Interviewer: A methionine sits at the heart of this site on a CheY-like chemotaxis protein from Azospirillum, in a hydrophobic patch edged with acidic residues.

The target sequence is METNRLNPVTPATVLVVEDEALVRMMTVDLIEDMGYRVIDAGSAEEALEHIRDEPRIDVLFTDIRMPGLDGFALAERVRALRPSIKVIYATGYADMERTPSPHAIGPLLRKPYEPDKLNETIQQAMADI

The starting minibinder, 71 residues long, is SPEEREAGIEFHNRELIIVAKHEDDMEKLRELLVIGPIYIAYLRAHGRDASVVQQAYDIAKRRLEELERQQ

Here is the predicted structure of the unmutated complex.
């Protein structure tokens, strides 16, 4: 109660895009534990609906490999609609991404995420940026 | 908000059980079996109920075994 009274702040909003239900649930949970507001999407199409509808999205946290639009293509479309959005890419826990796309516009994080590293990456994205 | 988070957890729990029961993609089931124990450990370390994720893990494991027998 008292801490909320001292810091009446609207938390930054992270849009999490992940097609695997368990990975999405864990990712949302970790990021919410860090104090962020999280919106999640199970597909690139759902993510674009949120980009259209939500008044505030500060960070796009997107899986690279998804059916349909991949994370790089999604990030391009989102940046065109929200030029100030920060992008973080997630890579597979079982697969190694060998070479980032030359079109990557933010850092890559490997699944499963260590909470401290995830937090640092989001904080860095918000501070820079 | 706590209310939004609680609702989100309930929604994801329901989705997780549905996915575990109906998933035919063996690679997606294998991913659930990899991530499940990690998330269960995380939940338990934070004093939180892991029973739904455990249930989804058990269902996914049985389903993967069934699909493997069909190959």
């Amino acid at each position: 109660m008292e801490t909320n009274r001292l810091n009446p702040v609207t938390p930054a909003t992270v849009l999490v895009v992940e097609d695997e239900a368990l990975v999405r649930m864990m990712t949302v949970d970790l990021i919410e534990d860090m104090g962020y507001r999280v919106i999640d999407a199970g597909s690139a199409e759902e993510a674009l609906e949120h980009i259209r509808d939500e008044p505030r999205i500060d960070v796009l946290f997107t899986d690279i490999r998804m059916p349909g639009l991949d994370g790089f293509a999604l990030a391009e479309r989102v940046r065109a609609l929200r030029p100030s959005i920060k992008v973080i890419y997630a890579t597979g826990y079982a697969d190694m991404e060998r070479t980032p796309s030359p079109h990557a516009i933010g850092p890559l994080l490997r699944k499963p995420y260590e909470p401290d590293k995830l937090n640092e990456t989001i904080q860095q994205a918000m501070a820079d940026i | 908000s706590p209310e939004e988070r609680e609702a989100g957890i309930e929604f994801h729990n329901r989705e997780l059980i549905i996915v575990a029961k109906h998933e035919d993609d063996m690679e997606k089931l294998r991913e659930l079996l990899v991530i499940g124990p990690i998330y269960i450990a995380y939940l338990r370390a934070h004093g939180r109920d892991a029973s739904v994720v455990q249930q989804a893990y058990d269902i996914a494991k049985r389903r993967l075994e069934e699909l493997e027998r069909q190959q």

How do they meet?

Designer: The structures are predictions, and each substitution's effect is inferred from them, not measured. The binder's first two helices cover the patch, with I35, I38 and Y39 against that methionine, target M26.

Interviewer: What does R to K at position 48 do?

Designer: It is predicted to be neutral. In a binder loop, R48 forms salt bridges with target D29 and D33. Lysine reaches only D33, and binder R5 loses its own bridge to D33, apparently at little cost. The starting design stays.

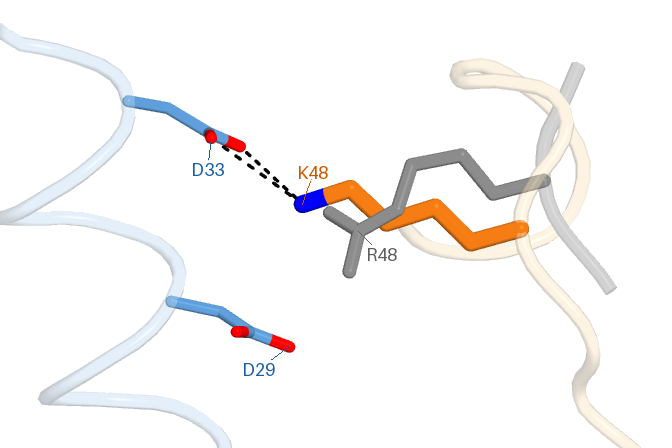
R to K at position 48 beside target D29 and D33, with the old side chain gray, the new one orange and target residues blue. In every panel, a dashed line is a polar contact in that particular model; the text goes by what most predictions agree on, which may be fewer bonds.

Interviewer: And H to I at position 12, with K to R at position 28?

Designer: Predicted affinity is about the same, so neither is kept. In helix 1, isoleucine still touches target M25 but loses histidine's hydrogen bond to target D40. In helix 2, arginine trades contact with target E20 for a salt bridge to D19. Binder R5 loses its bridges to target D29 and E32, so gains and losses may cancel.

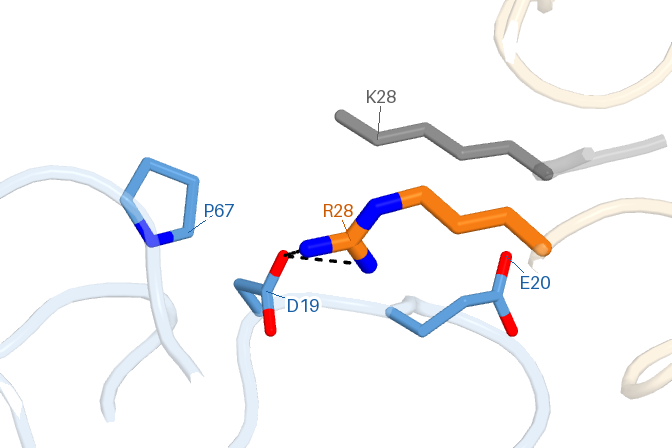
K to R at position 28, with target D19, E20 and P67.

Interviewer: What about E to N at position 31?

Designer: Predicted affinity is much higher. The glutamate in helix 2 touches target V23 but sits near the like charges of E18 and E20. Asparagine hydrogen-bonds to E20 and rests against target Y93. The neutral amide probably turns repulsion into attraction. This becomes the best design so far.

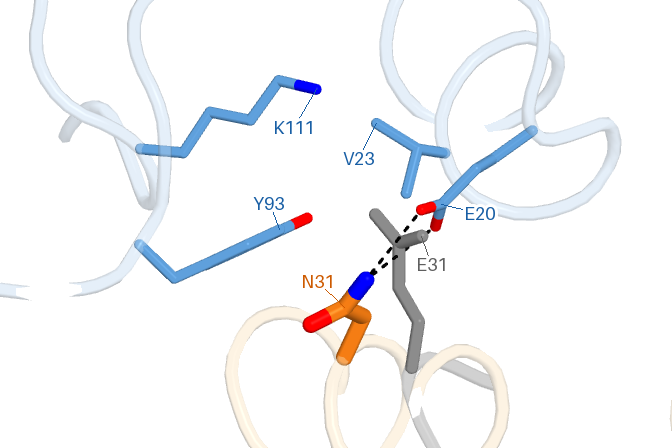
E to N at position 31, with target E20, V23, Y93 and K111.

Interviewer: Suppose we add E to K at position 15, L to I at position 32 and I to R at position 38.

Designer: That variant is expected to be a much weaker binder. Position 15 gives up target M25 and puts a positive charge near target R24. I32 keeps target L22 but loses M26, while R38 exchanges target P115 for M26, bringing charge to a nonpolar surface. Any of these could contribute.

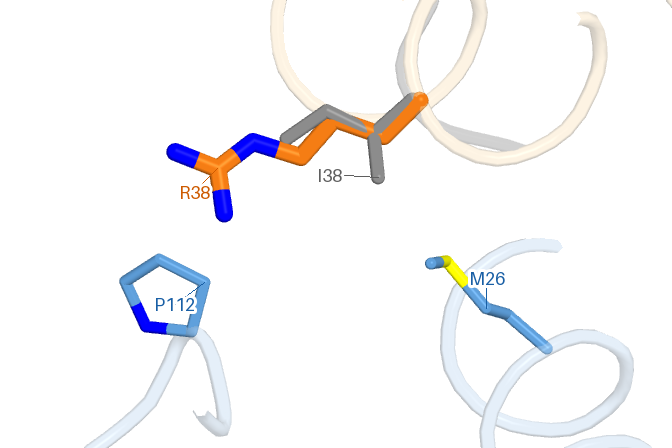
I to R at position 38 near target M26 and P112, with the old binder laid onto the new pose.

Interviewer: How about R to K at position 5, L to G at position 16 and L to V at position 32?

Designer: Together they are computed to be strongly unfavorable. In helix 1, R5 bridges target D29, E32 and D33, whereas lysine finds no lasting partner. The smaller residues at 16 and 32 both lose target M26, and glycine only grazes L22. Charge pairing and hydrophobic cover shrink together, so their costs can't be separated.

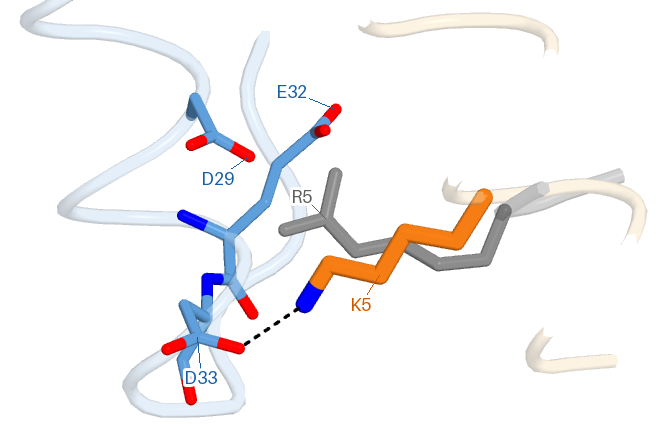
R to K at position 5, with target D29, E32 and D33.

Interviewer: And L to Y at position 16 alone?

Designer: Predicted affinity is much lower. Tyrosine keeps leucine's contacts with target L22 and M26, adds M25 and hydrogen-bonds to D29. However, binder R5 and R48 lose their salt bridges to D29, and binder N31 leaves target Y93. The new contacts may displace more valuable ones.

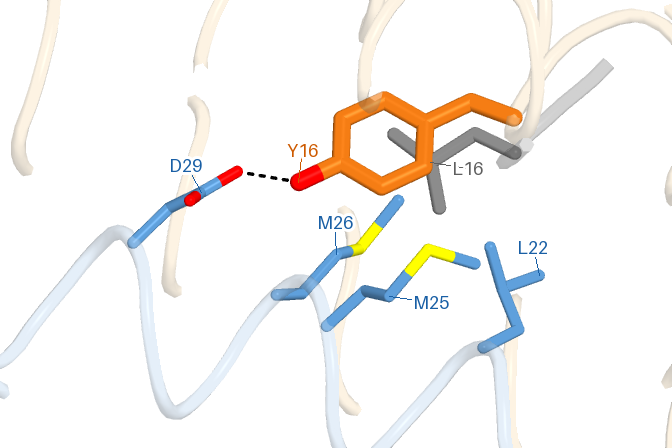
L to Y at position 16, with target L22, M25, M26 and D29.

Interviewer: What happens with N to S at position 31, L to G at position 32 and I to H at position 35?

Designer: This set in helix 2 is predicted to be beneficial. Serine keeps the hydrogen bond to target E20 but loses Y93, and glycine gives up most of leucine's contact with target L22 and M26. Histidine meets target V23, K111 and P112, where isoleucine lies against M26. The binder shifts, perhaps because less bulk at 32 lets it settle differently. All three carry forward, with none credited alone.

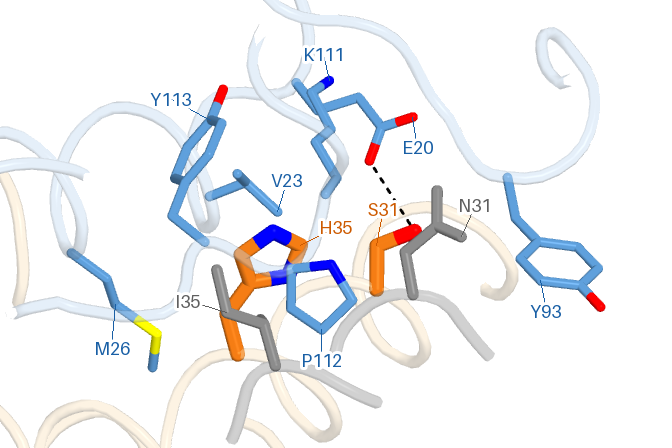
I to H at position 35 and N to S at position 31, with target E20, V23, M26, Y93, K111, P112 and Y113.

Interviewer: From there, L to F at position 16 and Y to F at position 39?

Designer: The pair is predicted to be strongly deleterious. L16 covers target M25 and M26, but F16 holds no steady contact. F39 lacks the hydroxyl that bonds to target T27, and moves from target L30 toward L22 while keeping M26. The binder docks differently, so the damage may extend beyond either position.

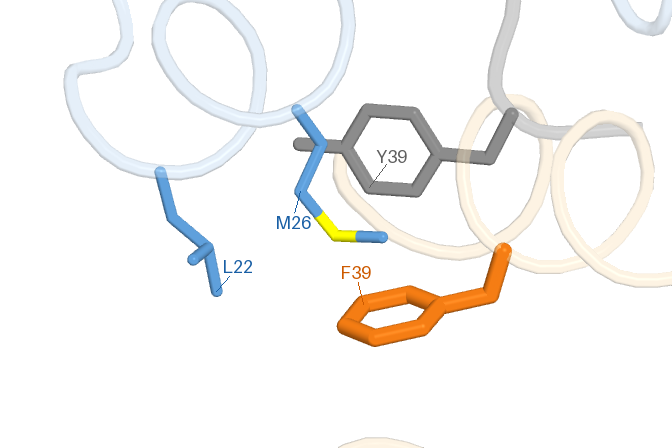
Y to F at position 39 near target L22 and M26, with the old binder laid onto the new pose.

Interviewer: What of A to T at position 20 with I to V at position 38?

Designer: A weaker binder is expected. Threonine loses alanine's faint contact with target L22. I38 spans target P112 and P115, while the shorter valine reaches only P112. That lost reach may matter, though the whole binder also shifts.

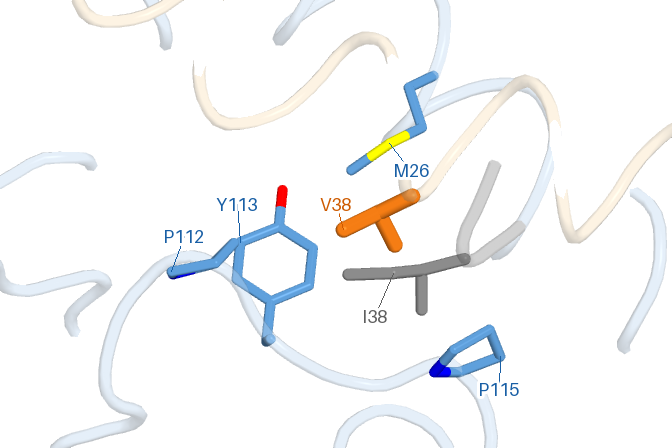
I to V at position 38, with target M26, P112, Y113 and P115.

Interviewer: Take H to I at position 12, I to Q at position 38 and L to E at position 43.

Designer: Predicted affinity is far lower. The binder can't be placed reliably, so its new contacts are unknown. Beforehand, H12 bonds to target E32, I38 covers target P112 and P115, and L43 touches target D33. Glutamine may suit the prolines poorly and glutamate may repel D33, but both are conjecture.

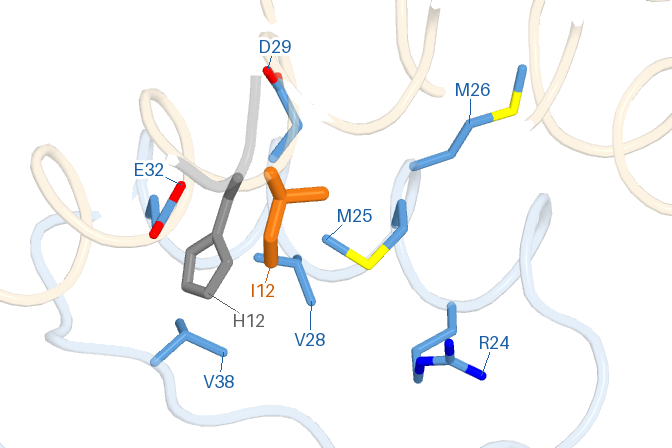
H to I at position 12 near target M25, V28, D29 and E32, with the variant laid onto the earlier design's pose.

Interviewer: And L to M at position 16, A to W at position 20 and L to D at position 29?

Designer: That combination is computed to be very unfavorable. The binder adopts another pose, with position 16 moving from target M25 and M26 to A21 and L22. Binder positions 20 and 29 both lose their light touch on L22. Neither the large ring nor the new charge finds a steady partner.

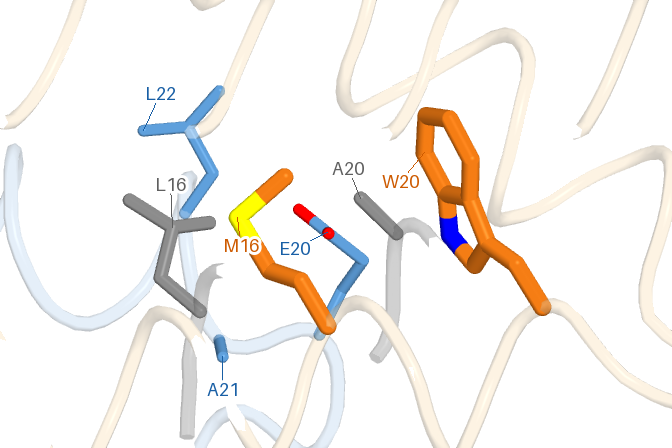
L to M at position 16 and A to W at position 20 near target E20, A21 and L22, with the old binder laid onto the new pose.

Interviewer: What do H to W at position 35 and R to S at position 48 do?

Designer: They leave predicted affinity essentially unchanged and aren't kept. Tryptophan retains histidine's partners and adds target Y113, while the loop's salt bridge to target D33 becomes a hydrogen bond from serine. The substitutions may offset each other, or both may be tolerated.

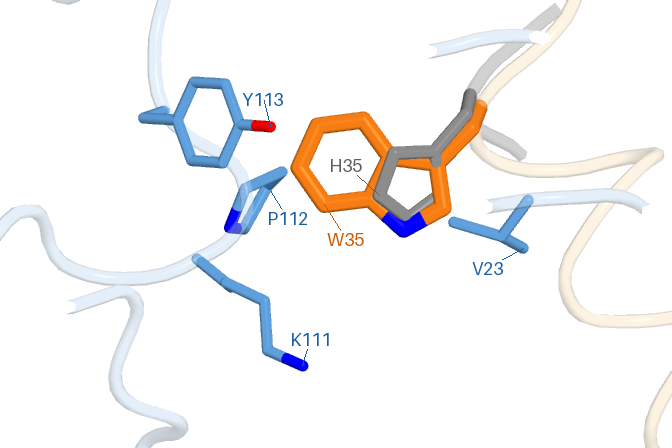
H to W at position 35, with target V23, K111, P112 and Y113.

Interviewer: How about G to I at position 36?

Designer: It is predicted to be highly deleterious. In helix 2, isoleucine presses against target M26, which glycine only brushes. Contacts along helix 1 rearrange, with binder I9 leaving target E32 and binder H12 leaving target M25. Isoleucine's branching next to the backbone may fit badly here, though the contacts don't settle the cause.

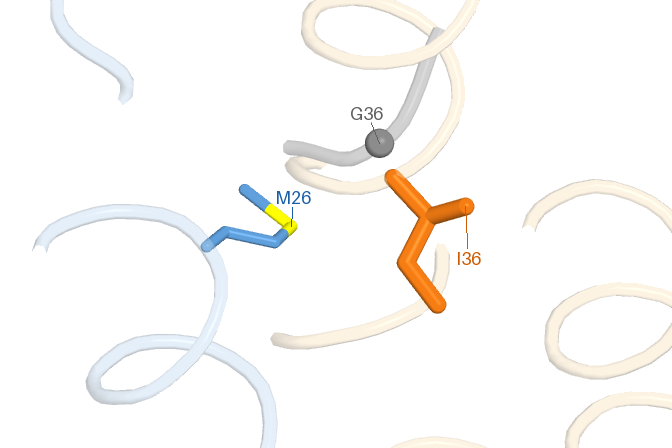
G to I at position 36, with target M26.

Interviewer: And H to I at position 12 with S to N at position 31?

Designer: This variant is expected to be a stronger binder, and becomes the best design so far. Isoleucine gives up target V28 and the hydrogen bond to E32, lying against M25 and D29. Asparagine keeps serine's bond to target E20 and adds contact with Y93, while binder R5 regains its bridge to target D29. The amide's longer reach plausibly helps, but the two effects aren't separated.

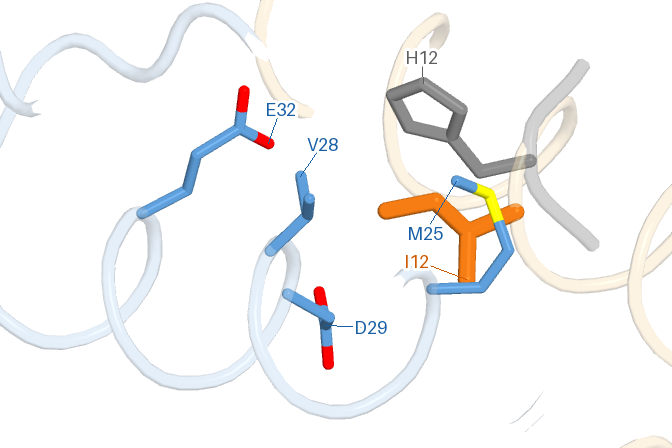
H to I at position 12 near target M25, V28, D29 and E32, with the old binder laid onto the new pose.

Interviewer: What about V to S at position 19 and A to L at position 56?

Designer: Predicted affinity is lower. In helix 1, valine covers target A21 and L22, and the small, polar serine loses both. Leucine in helix 3 just skims target L22 and M25, probably too lightly to compensate. The binder also shifts, breaking the bridge from its R5 to target D29.

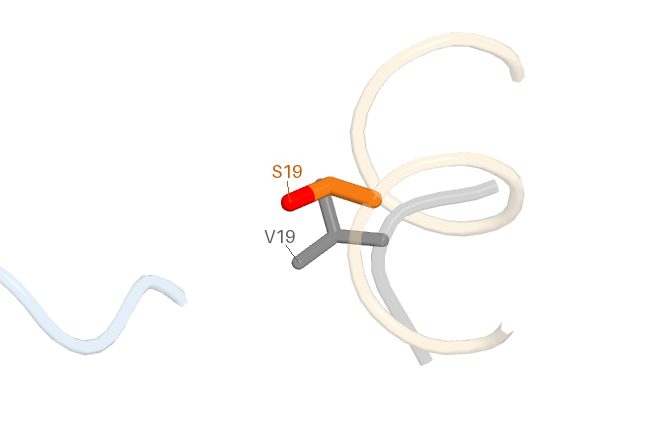
V to S at position 19, with the old binder laid onto the new pose and no target residue close enough to draw.

Interviewer: And V to K at position 34?

Designer: The substitution is computed to be neutral, so valine stays. From helix 2, valine touches target Y93 and P112, while lysine hardly reaches P112. Those valine contacts seem dispensable.

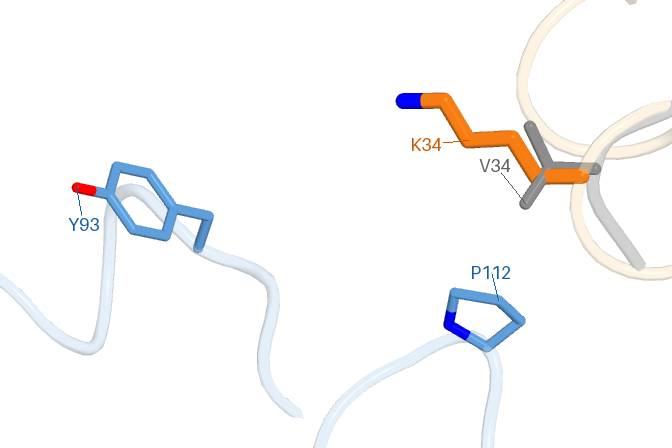
V to K at position 34, with target Y93 and P112.

Interviewer: What about V to Y at position 34 with Y to K at position 42?

Designer: A far weaker binder is expected, with no dependable placement on the target. Y42, in helix 2, lies against target L30 and P115 and hydrogen-bonds to D33. Lysine could pair with the acid but would hardly replace the ring. Added bulk at 34 could also be responsible.

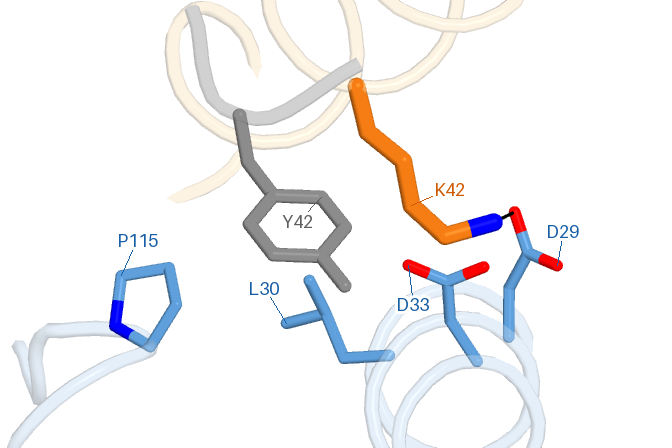
Y to K at position 42, with target D29, L30, D33 and P115.

Interviewer: And F to A at position 11 with G to F at position 36?

Designer: The pair is predicted to be neutral and isn't kept. Position 11 has no steady target contact either way, while F36 reaches target L22 and M26. Size alone therefore seems unlikely to explain isoleucine's result at 36, although the surrounding sequence differs here.

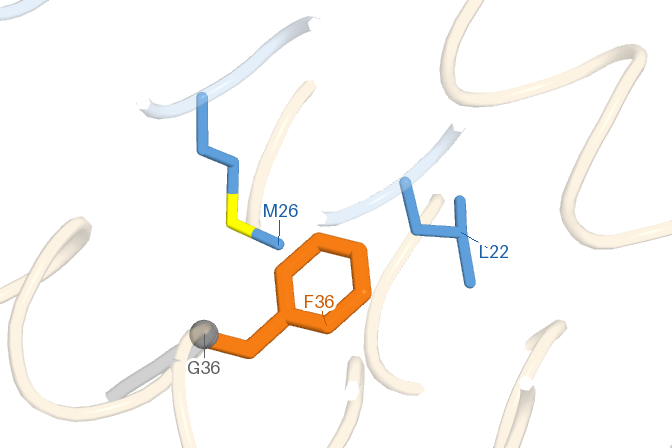
G to F at position 36, with target L22 and M26.

Interviewer: Which design ranks best overall?

Designer: The one carrying H to I at position 12, E to N at position 31, L to G at position 32 and I to H at position 35. Its predicted affinity is much higher than the starting design's, and its interface is modelled with confidence.

Its sequence is SPEEREAGIEFINRELIIVAKHEDDMEKLRNGLVHGPIYIAYLRAHGRDASVVQQAYDIAKRRLEELERQQ

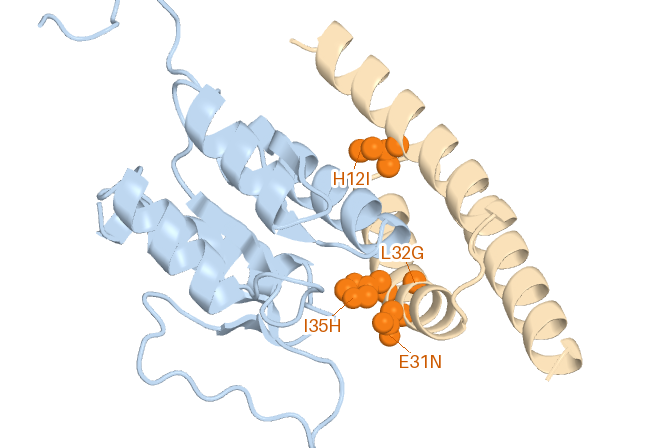
The whole final complex, with the target pale blue, the binder pale orange and side chains that differ from the start as orange spheres.

Interviewer: So what does this target want from a binder?

Designer: Most clearly, the predictions favor a neutral hydrogen-bonding residue at binder position 31, beside target E20. They favor aliphatic side chains at 16 and 19 over target A21, L22, M25 and M26, and at 38 against target P112 and P115. A ring at 35, accompanied by glycine at 32, suits the surface around target V23 and P112. Tyrosines at 39 and 42 combine hydrophobic cover with hydrogen bonds to target D29 and D33, and arginines at 5 and 48 meet that acidic edge, though 48 tolerates change.

The predictions disfavor an acid at 31, tyrosine at 16 and isoleucine at 36. Less certainly, since the evidence comes from combined substitutions, they argue against shrinking the hydrophobic residues at 16, 19 and 38, making them polar, or replacing either interface tyrosine.